The antibody Fv in this example covered a surface made of two loops and the start of a helix on a 4-oxalocrotonate tautomerase-like domain-containing protein from Psittacicella. The patch mixed exposed rings with polar and charged side chains, several of them acidic. All structures and binding effects described here came from evaluating computer-modelled interfaces, and none was measured.

Target sequence: MPHITIKAFPRNLSAEQLAKLEEAVTQVIKEQLNATDQSISIDYVEYDPATWQEEVVAVEIKPRLDKLLRKPGYEV

Starting antibody: VH: QVQLQESGPGLVAPSQSLSITCTVSGFSLTSYPVNWVRQPPGKGLEWLGMIGAKGSTFYNSALKSRLSISKDNSKSQVFLKMNSLHTDDTARYYCARHSRKGLDYWGQGTTVTVSS VL: DIVLTQSPASLSASVGETVTITCRASGNIEGLLAWYQQKQGKSPQLLVYYNSNLGDGVPSRFSGSGSGTQYSLKINSLQPDDFGSYYCQHVYPGIFTFGGGTKLEIK

Predicted starting complex, target first:
Amino acid sequence: MPHITIKAFPRNLSAEQLAKLEEAVTQVIKEQLNATDQSISIDYVEYDPATWQEEVVAVEIKPRLDKLLRKPGYEV
Amino acid sequence: QVQLQESGPGLVAPSQSLSITCTVSGFSLTSYPVNWVRQPPGKGLEWLGMIGAKGSTFYNSALKSRLSISKDNSKSQVFLKMNSLHTDDTARYYCARHSRKGLDYWGQGTTVTVSS
Amino acid sequence: DIVLTQSPASLSASVGETVTITCRASGNIEGLLAWYQQKQGKSPQLLVYYNSNLGDGVPSRFSGSGSGTQYSLKINSLQPDDFGSYYCQHVYPGIFTFGGGTKLEIK
Repeated sequence: MPHITIKAFPRNLSAEQLAKLEEAVTQVIKEQLNATDQSISIDYVEYDPATWQEEVVAVEIKPRLDKLLRKPGYEV
Repeated sequence: QVQLQESGPGLVAPSQSLSITCTVSGFSLTSYPVNWVRQPPGKGLEWLGMIGAKGSTFYNSALKSRLSISKDNSKSQVFLKMNSLHTDDTARYYCARHSRKGLDYWGQGTTVTVSS
Repeated sequence: DIVLTQSPASLSASVGETVTITCRASGNIEGLLAWYQQKQGKSPQLLVYYNSNLGDGVPSRFSGSGSGTQYSLKINSLQPDDFGSYYCQHVYPGIFTFGGGTKLEIK
């Protein structure tokens, strides 16, 4: 059962843009992980840049830096 | 009622250190980052640095070697220290709260003059 | 680091006019931009956050727009209270750079 969390800076996405994002991510996960629609859950969480280091980087990026599928291109 | 108030020395000699205190009320320093911003006379705003809700500090790269930001959550105070002052450091110094809506509350600022 | 260039540096306008102030970033800032107003002798006040969201109590005649490297603040139907300085700011983790400012004067 895949669960995907997208953590991003605010970008004023409309409901239509969010629906397009959800649909695109769902399709990729179905194809690559052989998942069903009902097994997939997706969360989209916005973080202010002022809190990014303390709430995201320190919590889940820096402690696992050598395990990430894709390392950040910015300094952590 | 959210409020911030800066208190500083007014006049300081070159090569000395500057210390400014920002006293806040109406919110907790454990919930909101606080920024320091300065404005030289007749000039624009310059971001100096920030202290996060959890105490992480961030500085303007051009000034980082001379700046120190700290806070005392229990006293609702944020502190700015700047070493090795130059006359170019003459400015009005502000503290401001950072929310999801940006720098939504500012202090009135305190003027610091660096002069022999 | 991202550099913000505001233009014009100053402009004169009459009450009732519509003006546009621009902020150019040296690289894509993905809409992570705020606008502030500073009246003479006063502290800055937030106008716009994340490109196009109005701050609390900001009149709807103010609007922010743009994308990538090009951003604008538009002020419709200028009021006497709108004269002062305007600053854009890039909002990025650990770096909150201001533009150089635009002074809006009464004609």

Heavy- and light-chain residues carry the prefixes H: and L: and are numbered sequentially along each chain, while target residues have no prefix. Initially the light chain lay over Phe9 to Asn12 and Pro49, CDR-H3 approached Glu46, Asp48 and Ala50, and CDR-H2 met Gln53 and Glu54. Each variant was built on the current lead, the best design so far, and compared with it.

The first variant changed L:Glu30 to Leu in CDR-L1, where the glutamate formed a salt bridge with Arg11. Predicted affinity fell sharply, and the mutation was dropped. The model could not place the antibody reliably, so no new contacts could be read. Leucine cannot pair with a charge, and a hydrophobic group probably suited this polar spot poorly.

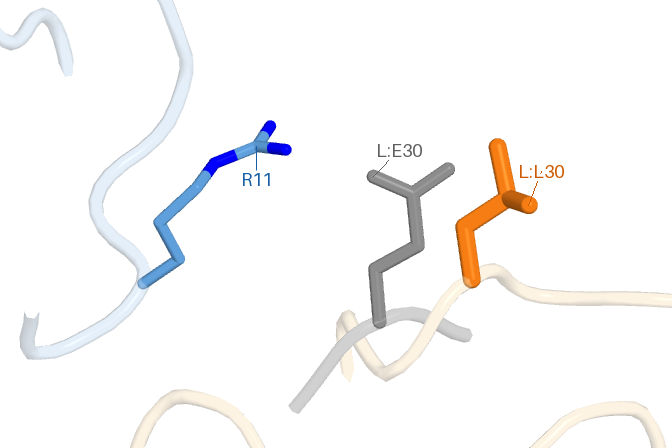
L:Glu30 to Leu is shown near Arg11, with the old side chain in gray, the new one in orange and target residues in blue. In every panel, a dashed line is a polar contact in that particular model; the text goes by what most predictions agree on, which may be fewer bonds.

In CDR-H3, H:Arg100 to Gly removed a residue that made a salt bridge with Glu46 and a backbone hydrogen bond to Asp48. This was predicted to be tolerated, without gain, and the lead stayed the same. Glycine only grazed Asp48. The salt bridge apparently added little, as often happens when water competes for both charges.

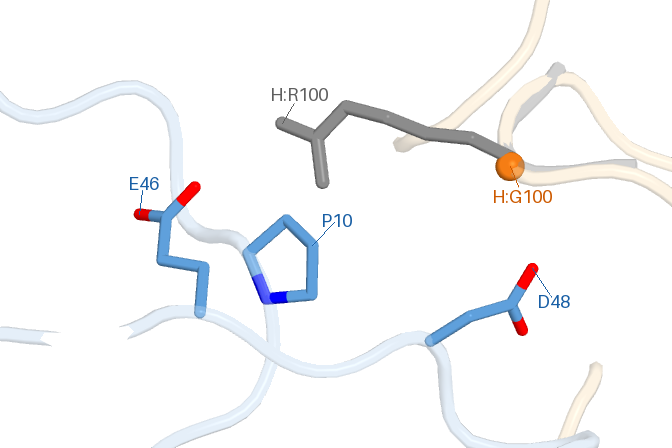
H:Arg100 to Gly is shown with Pro10, Glu46 and Asp48.

The next variant combined L:Leu32 to Ile with L:Asn51 to Lys. The leucine in CDR-L1 rested against Phe9, whereas the asparagine in CDR-L2 had no lasting contact. The pair was computed to be strongly unfavorable and was discarded. No dependable binding arrangement emerged. Isoleucine's branching near the backbone or lysine's length and charge could have been responsible, but their effects could not be separated.

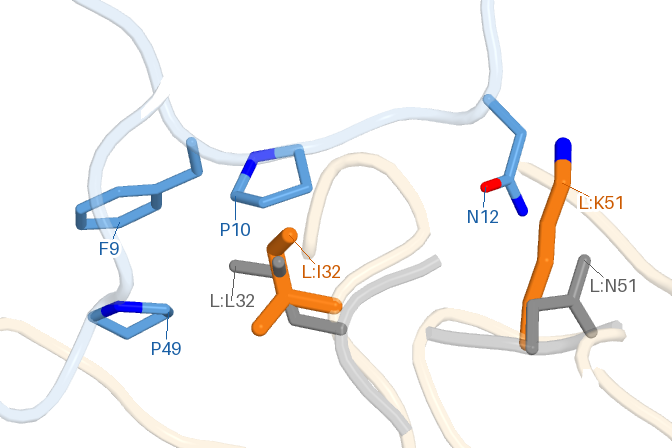
L:Leu32 to Ile and L:Asn51 to Lys are shown with Phe9, Pro10, Asn12 and Pro49.

H:Ser99 to Asn altered a CDR-H3 residue that just brushed Asp48. Predicted affinity was essentially unchanged, and serine was retained. Asparagine made the same marginal contact, suggesting that neither small polar side chain contributed much.

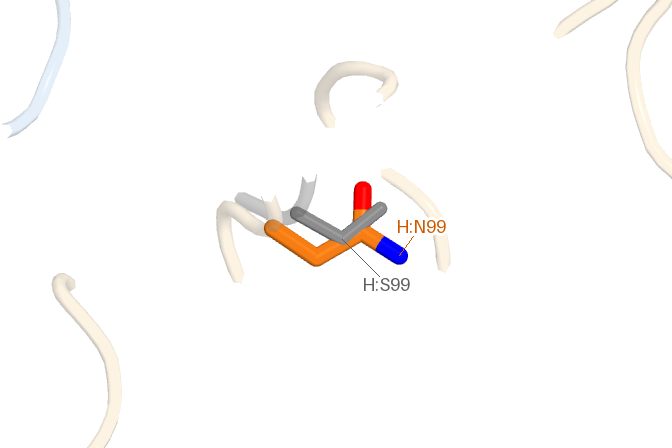
H:Ser99 to Asn is shown, with no target residue close enough to be drawn.

L:Tyr50 to Val shortened a CDR-L2 side chain that lay against Pro10 and Pro49 and hydrogen-bonded to Asp48, while its backbone bonded to Asn12. By the model, this variant was more likely to bind, and it became the current lead. Valine kept only the Pro10 and Asn12 contacts. Elsewhere, H:His98 gained a hydrogen bond to Asp48 and H:Pro33 met Thr51, although L:Pro93 lost its packing with Pro49. The benefit may have come from this resettling of the interface more than from valine itself.

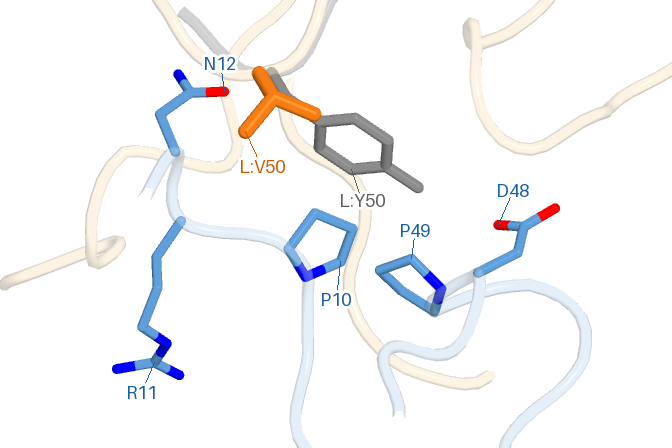
L:Tyr50 to Val is shown with Pro10, Arg11, Asn12, Asp48 and Pro49.

H:Gly52 to His was then paired with L:Pro93 to Gly. The glycine in CDR-H2 scarcely reached Glu54, and the proline in CDR-L3 nestled against Phe9, Trp52 and Gln53. The combination was predicted to be severely damaging and was rejected. The antibody's position became too uncertain to interpret. Histidine may have crowded CDR-H2, or glycine may have cost CDR-L3 both packing and rigidity.

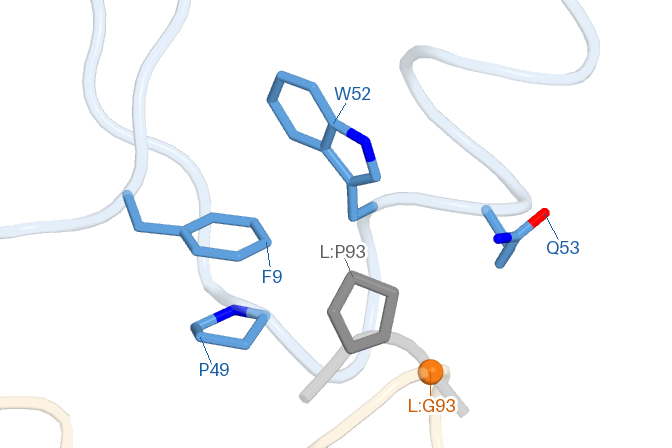
L:Pro93 to Gly is shown with Phe9, Pro49, Trp52 and Gln53.

Another pair, H:Gly52 to Ala and L:Tyr92 to Ser, changed residues in faint contact with Glu54 and Tyr74, respectively. The result was computed to be neutral, and neither was kept. Alanine packed against Glu54 and serine skimmed Pro49, while H:Lys54 lost its hydrogen bond to the Glu54 backbone. A methyl group seemed to fit at H:52, though gains and losses may have cancelled.

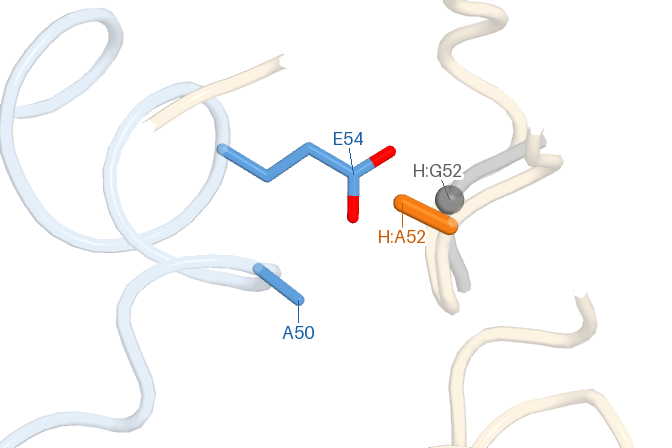
H:Gly52 to Ala is shown with Ala50 and Glu54.

H:Arg100 to His replaced an arginine that, in the current lead, leaned against Asp48. The variant was about as likely to bind, by the model, and was not adopted. Histidine hardly reached Asp48, again suggesting that a long, positive side chain was dispensable here.

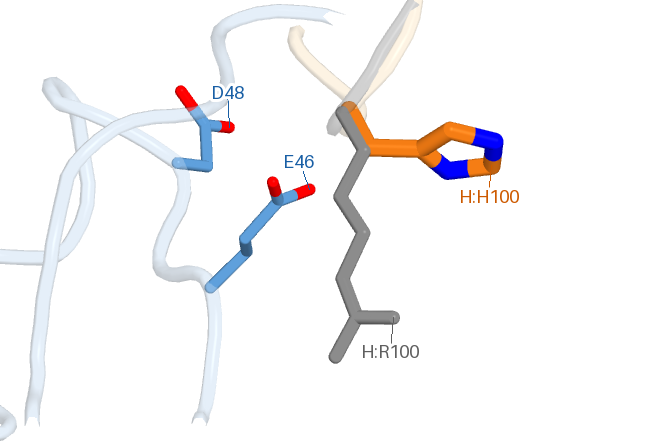
H:Arg100 to His is shown with Glu46 and Asp48.

H:Lys54 to Arg was introduced with H:His98 to Leu. The lysine in CDR-H2 packed against Glu54 and hydrogen-bonded with it, both through its own backbone and to the target's. The histidine in CDR-H3 bonded to Asp48 and touched Ala50. Predicted affinity fell steeply, so the lead stood. The model offered no trustworthy complex. Leucine cannot hydrogen-bond to a carboxylate through its side chain, which made it a plausible cause, but the bulkier arginine could not be excluded.

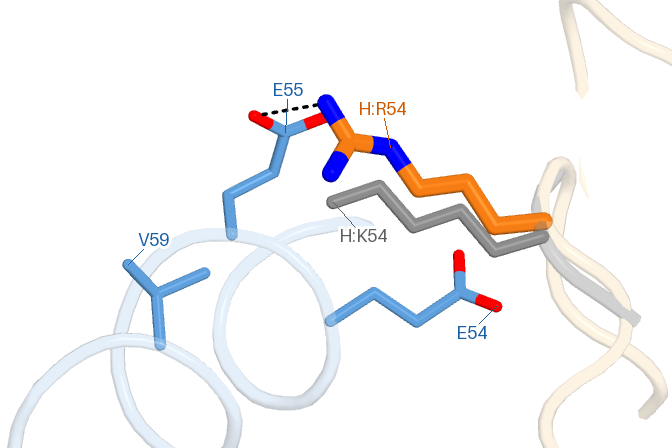
H:Lys54 to Arg is shown with Glu54, Glu55 and Val59.

L:Pro93 to Leu altered, on its own, the CDR-L3 residue lying against Phe9, Trp52 and Gln53. It was predicted to be advantageous and was carried forward. Leucine packed against Trp52 and Tyr74, and both it and L:Gly94 formed main-chain hydrogen bonds with the backbone of Pro49. H:His98 also settled against Asp48, and L:Leu32 against Pro10. Proline lacks an amide hydrogen, so replacing it probably freed the loop to pair with the target backbone while retaining a hydrophobic group for the aromatic rings.

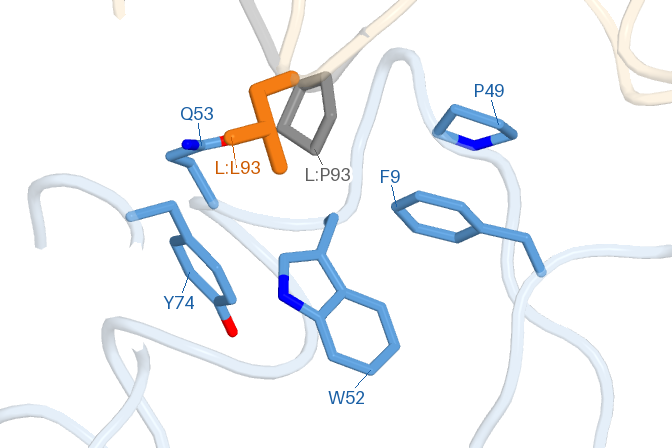
L:Pro93 to Leu is shown with Phe9, Pro49, Trp52, Gln53 and Tyr74.

L:Ile29 to Glu placed a charge at a CDR-L1 position with no persistent target contact. Predicted affinity rose, and this variant became the current lead. The glutamate made no steady contact either, but Phe9 now lay against L:Glu30 instead of L:Leu32. A shift of the loop was possible, although the contacts did not explain the gain.

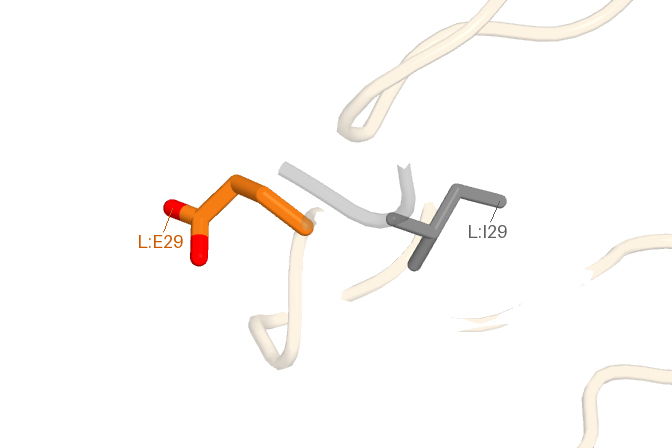
L:Ile29 to Glu is shown, with no target residue near enough to be drawn.

H:Arg100 to Gly was tried again, now that the arginine hydrogen-bonded to the backbone of Glu46. The model found binding about equally likely, and arginine stayed. Glycine merely brushed Asp48. Arginine's contacts had varied from lead to lead, as might be expected of a mobile side chain at the rim.

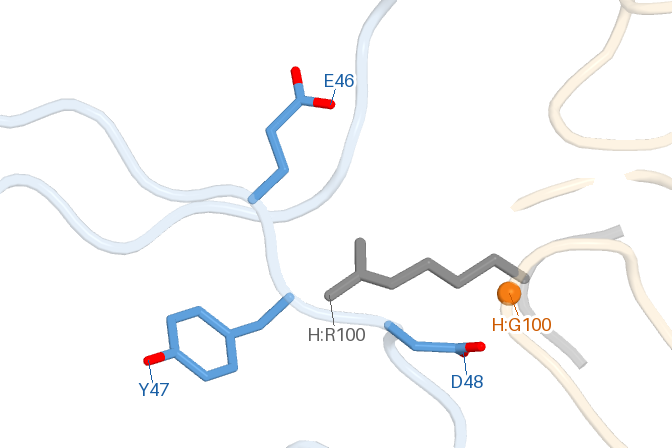
H:Arg100 to Gly is shown with Glu46, Tyr47 and Asp48.

The following variant joined H:Leu103 to Arg with L:Val50 to Tyr. The leucine in CDR-H3 had no regular target contact, and the valine touched Pro10 and bonded to Asn12 through its backbone. Together they were computed to be favorable, and both entered the lead. The restored tyrosine kept valine's contacts and added packing and a hydrogen bond with Asp48, while arginine made no lasting contact. Tyrosine may have fitted better after the intervening light-chain mutations, or arginine may have acted indirectly near this acidic surface. Neither could be credited alone.

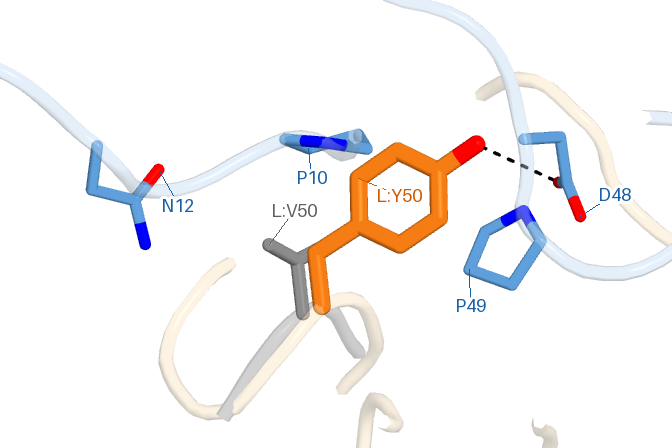
L:Val50 to Tyr is shown with Pro10, Asn12, Asp48 and Pro49.

H:Gly55 to Lys added a side chain where the CDR-H2 backbone hydrogen-bonded to Glu54. Predicted affinity held level, and the mutation was left out. Lysine preserved the bond but formed no salt bridge, so the main chain appeared to do the work.

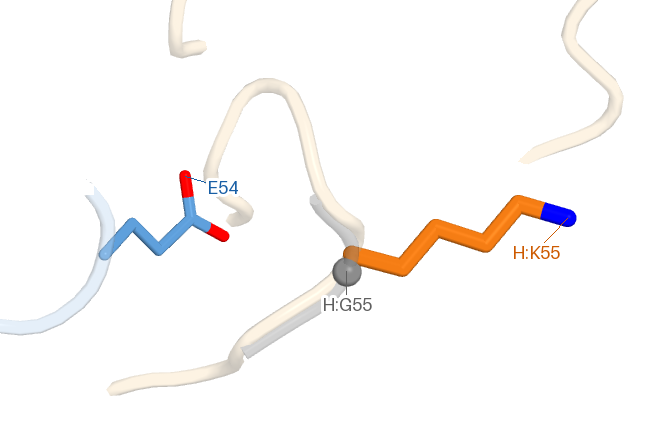
H:Gly55 to Lys is shown with Glu54.

L:Asn51 to Asp changed a CDR-L2 residue that lacked a consistent partner on the target. It was predicted to be tolerated but did not displace the lead. Aspartate only grazed Asn12, and its similar size probably let it sit much as asparagine had.

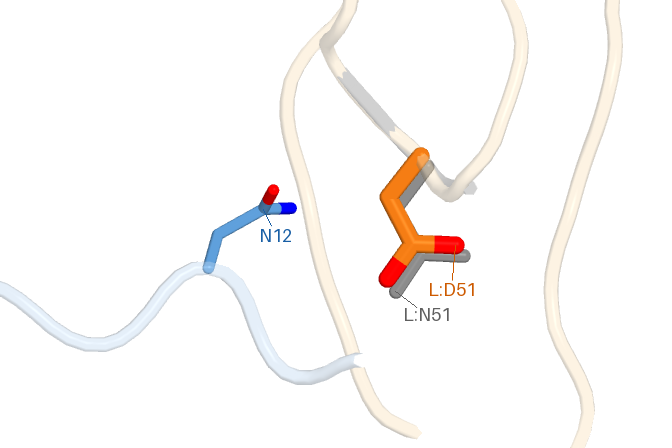
L:Asn51 to Asp is shown with Asn12.

L:Val91 to Trp enlarged a CDR-L3 side chain seated against Pro49 and Ala50. By the model, the variant was far less likely to bind, and valine was kept. Tryptophan still touched Pro49 and gained a hydrogen bond to Asp48, but lost Ala50. The backbone bond from L:Leu93 to Pro49 and the contact of H:Pro33 with Thr51 also disappeared. The large ring probably wedged the surfaces apart, costing more than its new bond supplied.

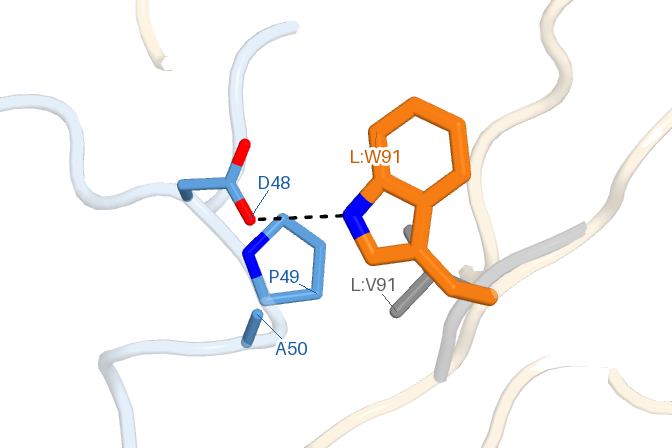
L:Val91 to Trp is shown with Asp48, Pro49 and Ala50.

H:Ala53 to Pro affected another CDR-H2 residue whose backbone bonded to Glu54. The computed effect was negligible, and the lead was unchanged. Proline, which cannot donate that bond, packed against Thr51 instead, and the new contact may have offset the loss.

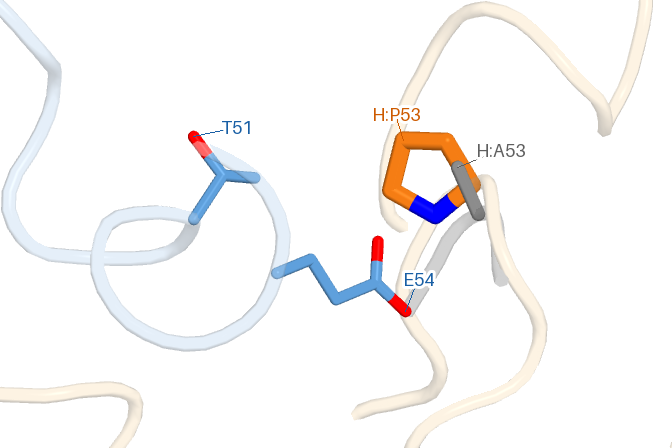
H:Ala53 to Pro is shown with Thr51 and Glu54.

L:Ser52 to Gly removed a CDR-L2 hydroxyl that hydrogen-bonded to Asn12. Predicted affinity stayed about the same, and serine remained. Glycine made only glancing contact with Asn12, whose bonds to L:Tyr50 and L:Asn53 may have been sufficient.

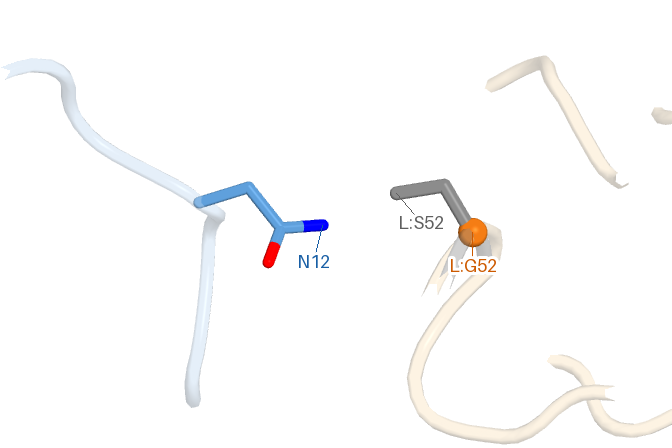
L:Ser52 to Gly is shown with Asn12.

The best design overall was the lead obtained with H:Leu103 to Arg and L:Val50 to Tyr. With L:Tyr50 restored, it differed from the start by H:Leu103 to Arg, L:Ile29 to Glu and L:Pro93 to Leu. It was predicted to bind far better than the starting antibody, and its interface was modelled with confidence.

Final antibody: VH: QVQLQESGPGLVAPSQSLSITCTVSGFSLTSYPVNWVRQPPGKGLEWLGMIGAKGSTFYNSALKSRLSISKDNSKSQVFLKMNSLHTDDTARYYCARHSRKGRDYWGQGTTVTVSS VL: DIVLTQSPASLSASVGETVTITCRASGNEEGLLAWYQQKQGKSPQLLVYYNSNLGDGVPSRFSGSGSGTQYSLKINSLQPDDFGSYYCQHVYLGIFTFGGGTKLEIK

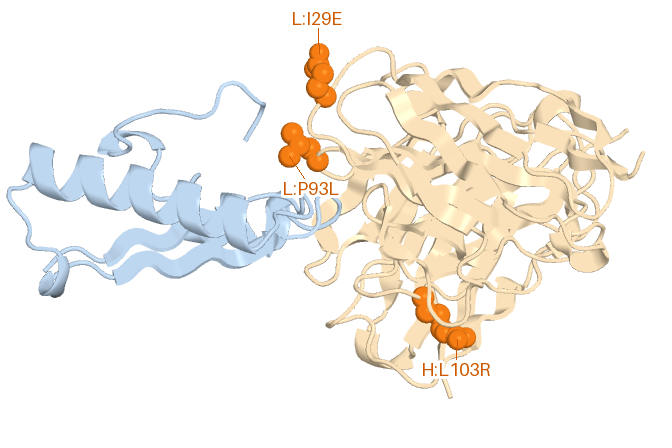
The whole final complex is shown with the target in pale blue, the antibody in pale orange and the side chains that differ from the start as orange spheres.

The predictions favored a close fit around the target's Asp48, Pro49 and Ala50. This called for a compact hydrophobic residue at L:91, with H:Met50 and L:Phe96 also covering Ala50. Leucine suited L:93, where its backbone could pair with Pro49 and its side chain could meet Trp52 and Tyr74. Asp48 took hydrogen bonds from H:His98 and L:Tyr50, although the merit of tyrosine over valine depended on the accompanying mutations or remained unproven.

On one flank, the backbone from H:53 to H:56 and the H:Ser56 hydroxyl cradled Glu54, with H:Phe58 against Gln53. On the other, L:Glu30 and L:Leu32 covered Phe9 and Pro10, and polar groups in CDR-L2 engaged Asn12. The model also preferred glutamate at L:29 and, alongside L:Tyr50, arginine at H:103, though neither held a steady target contact. Substitutions at H:53, H:55, H:99, H:100 and L:52 made little predicted difference, as did aspartate at L:51.

The clearest things to avoid, according to the predictions, were a bulky ring at L:91 and leucine in place of L:Glu30. The paired mutations at L:32 and L:51, at H:52 and L:93, and at H:54 and H:98 that left the complex unresolved were also disfavored, but only as combinations.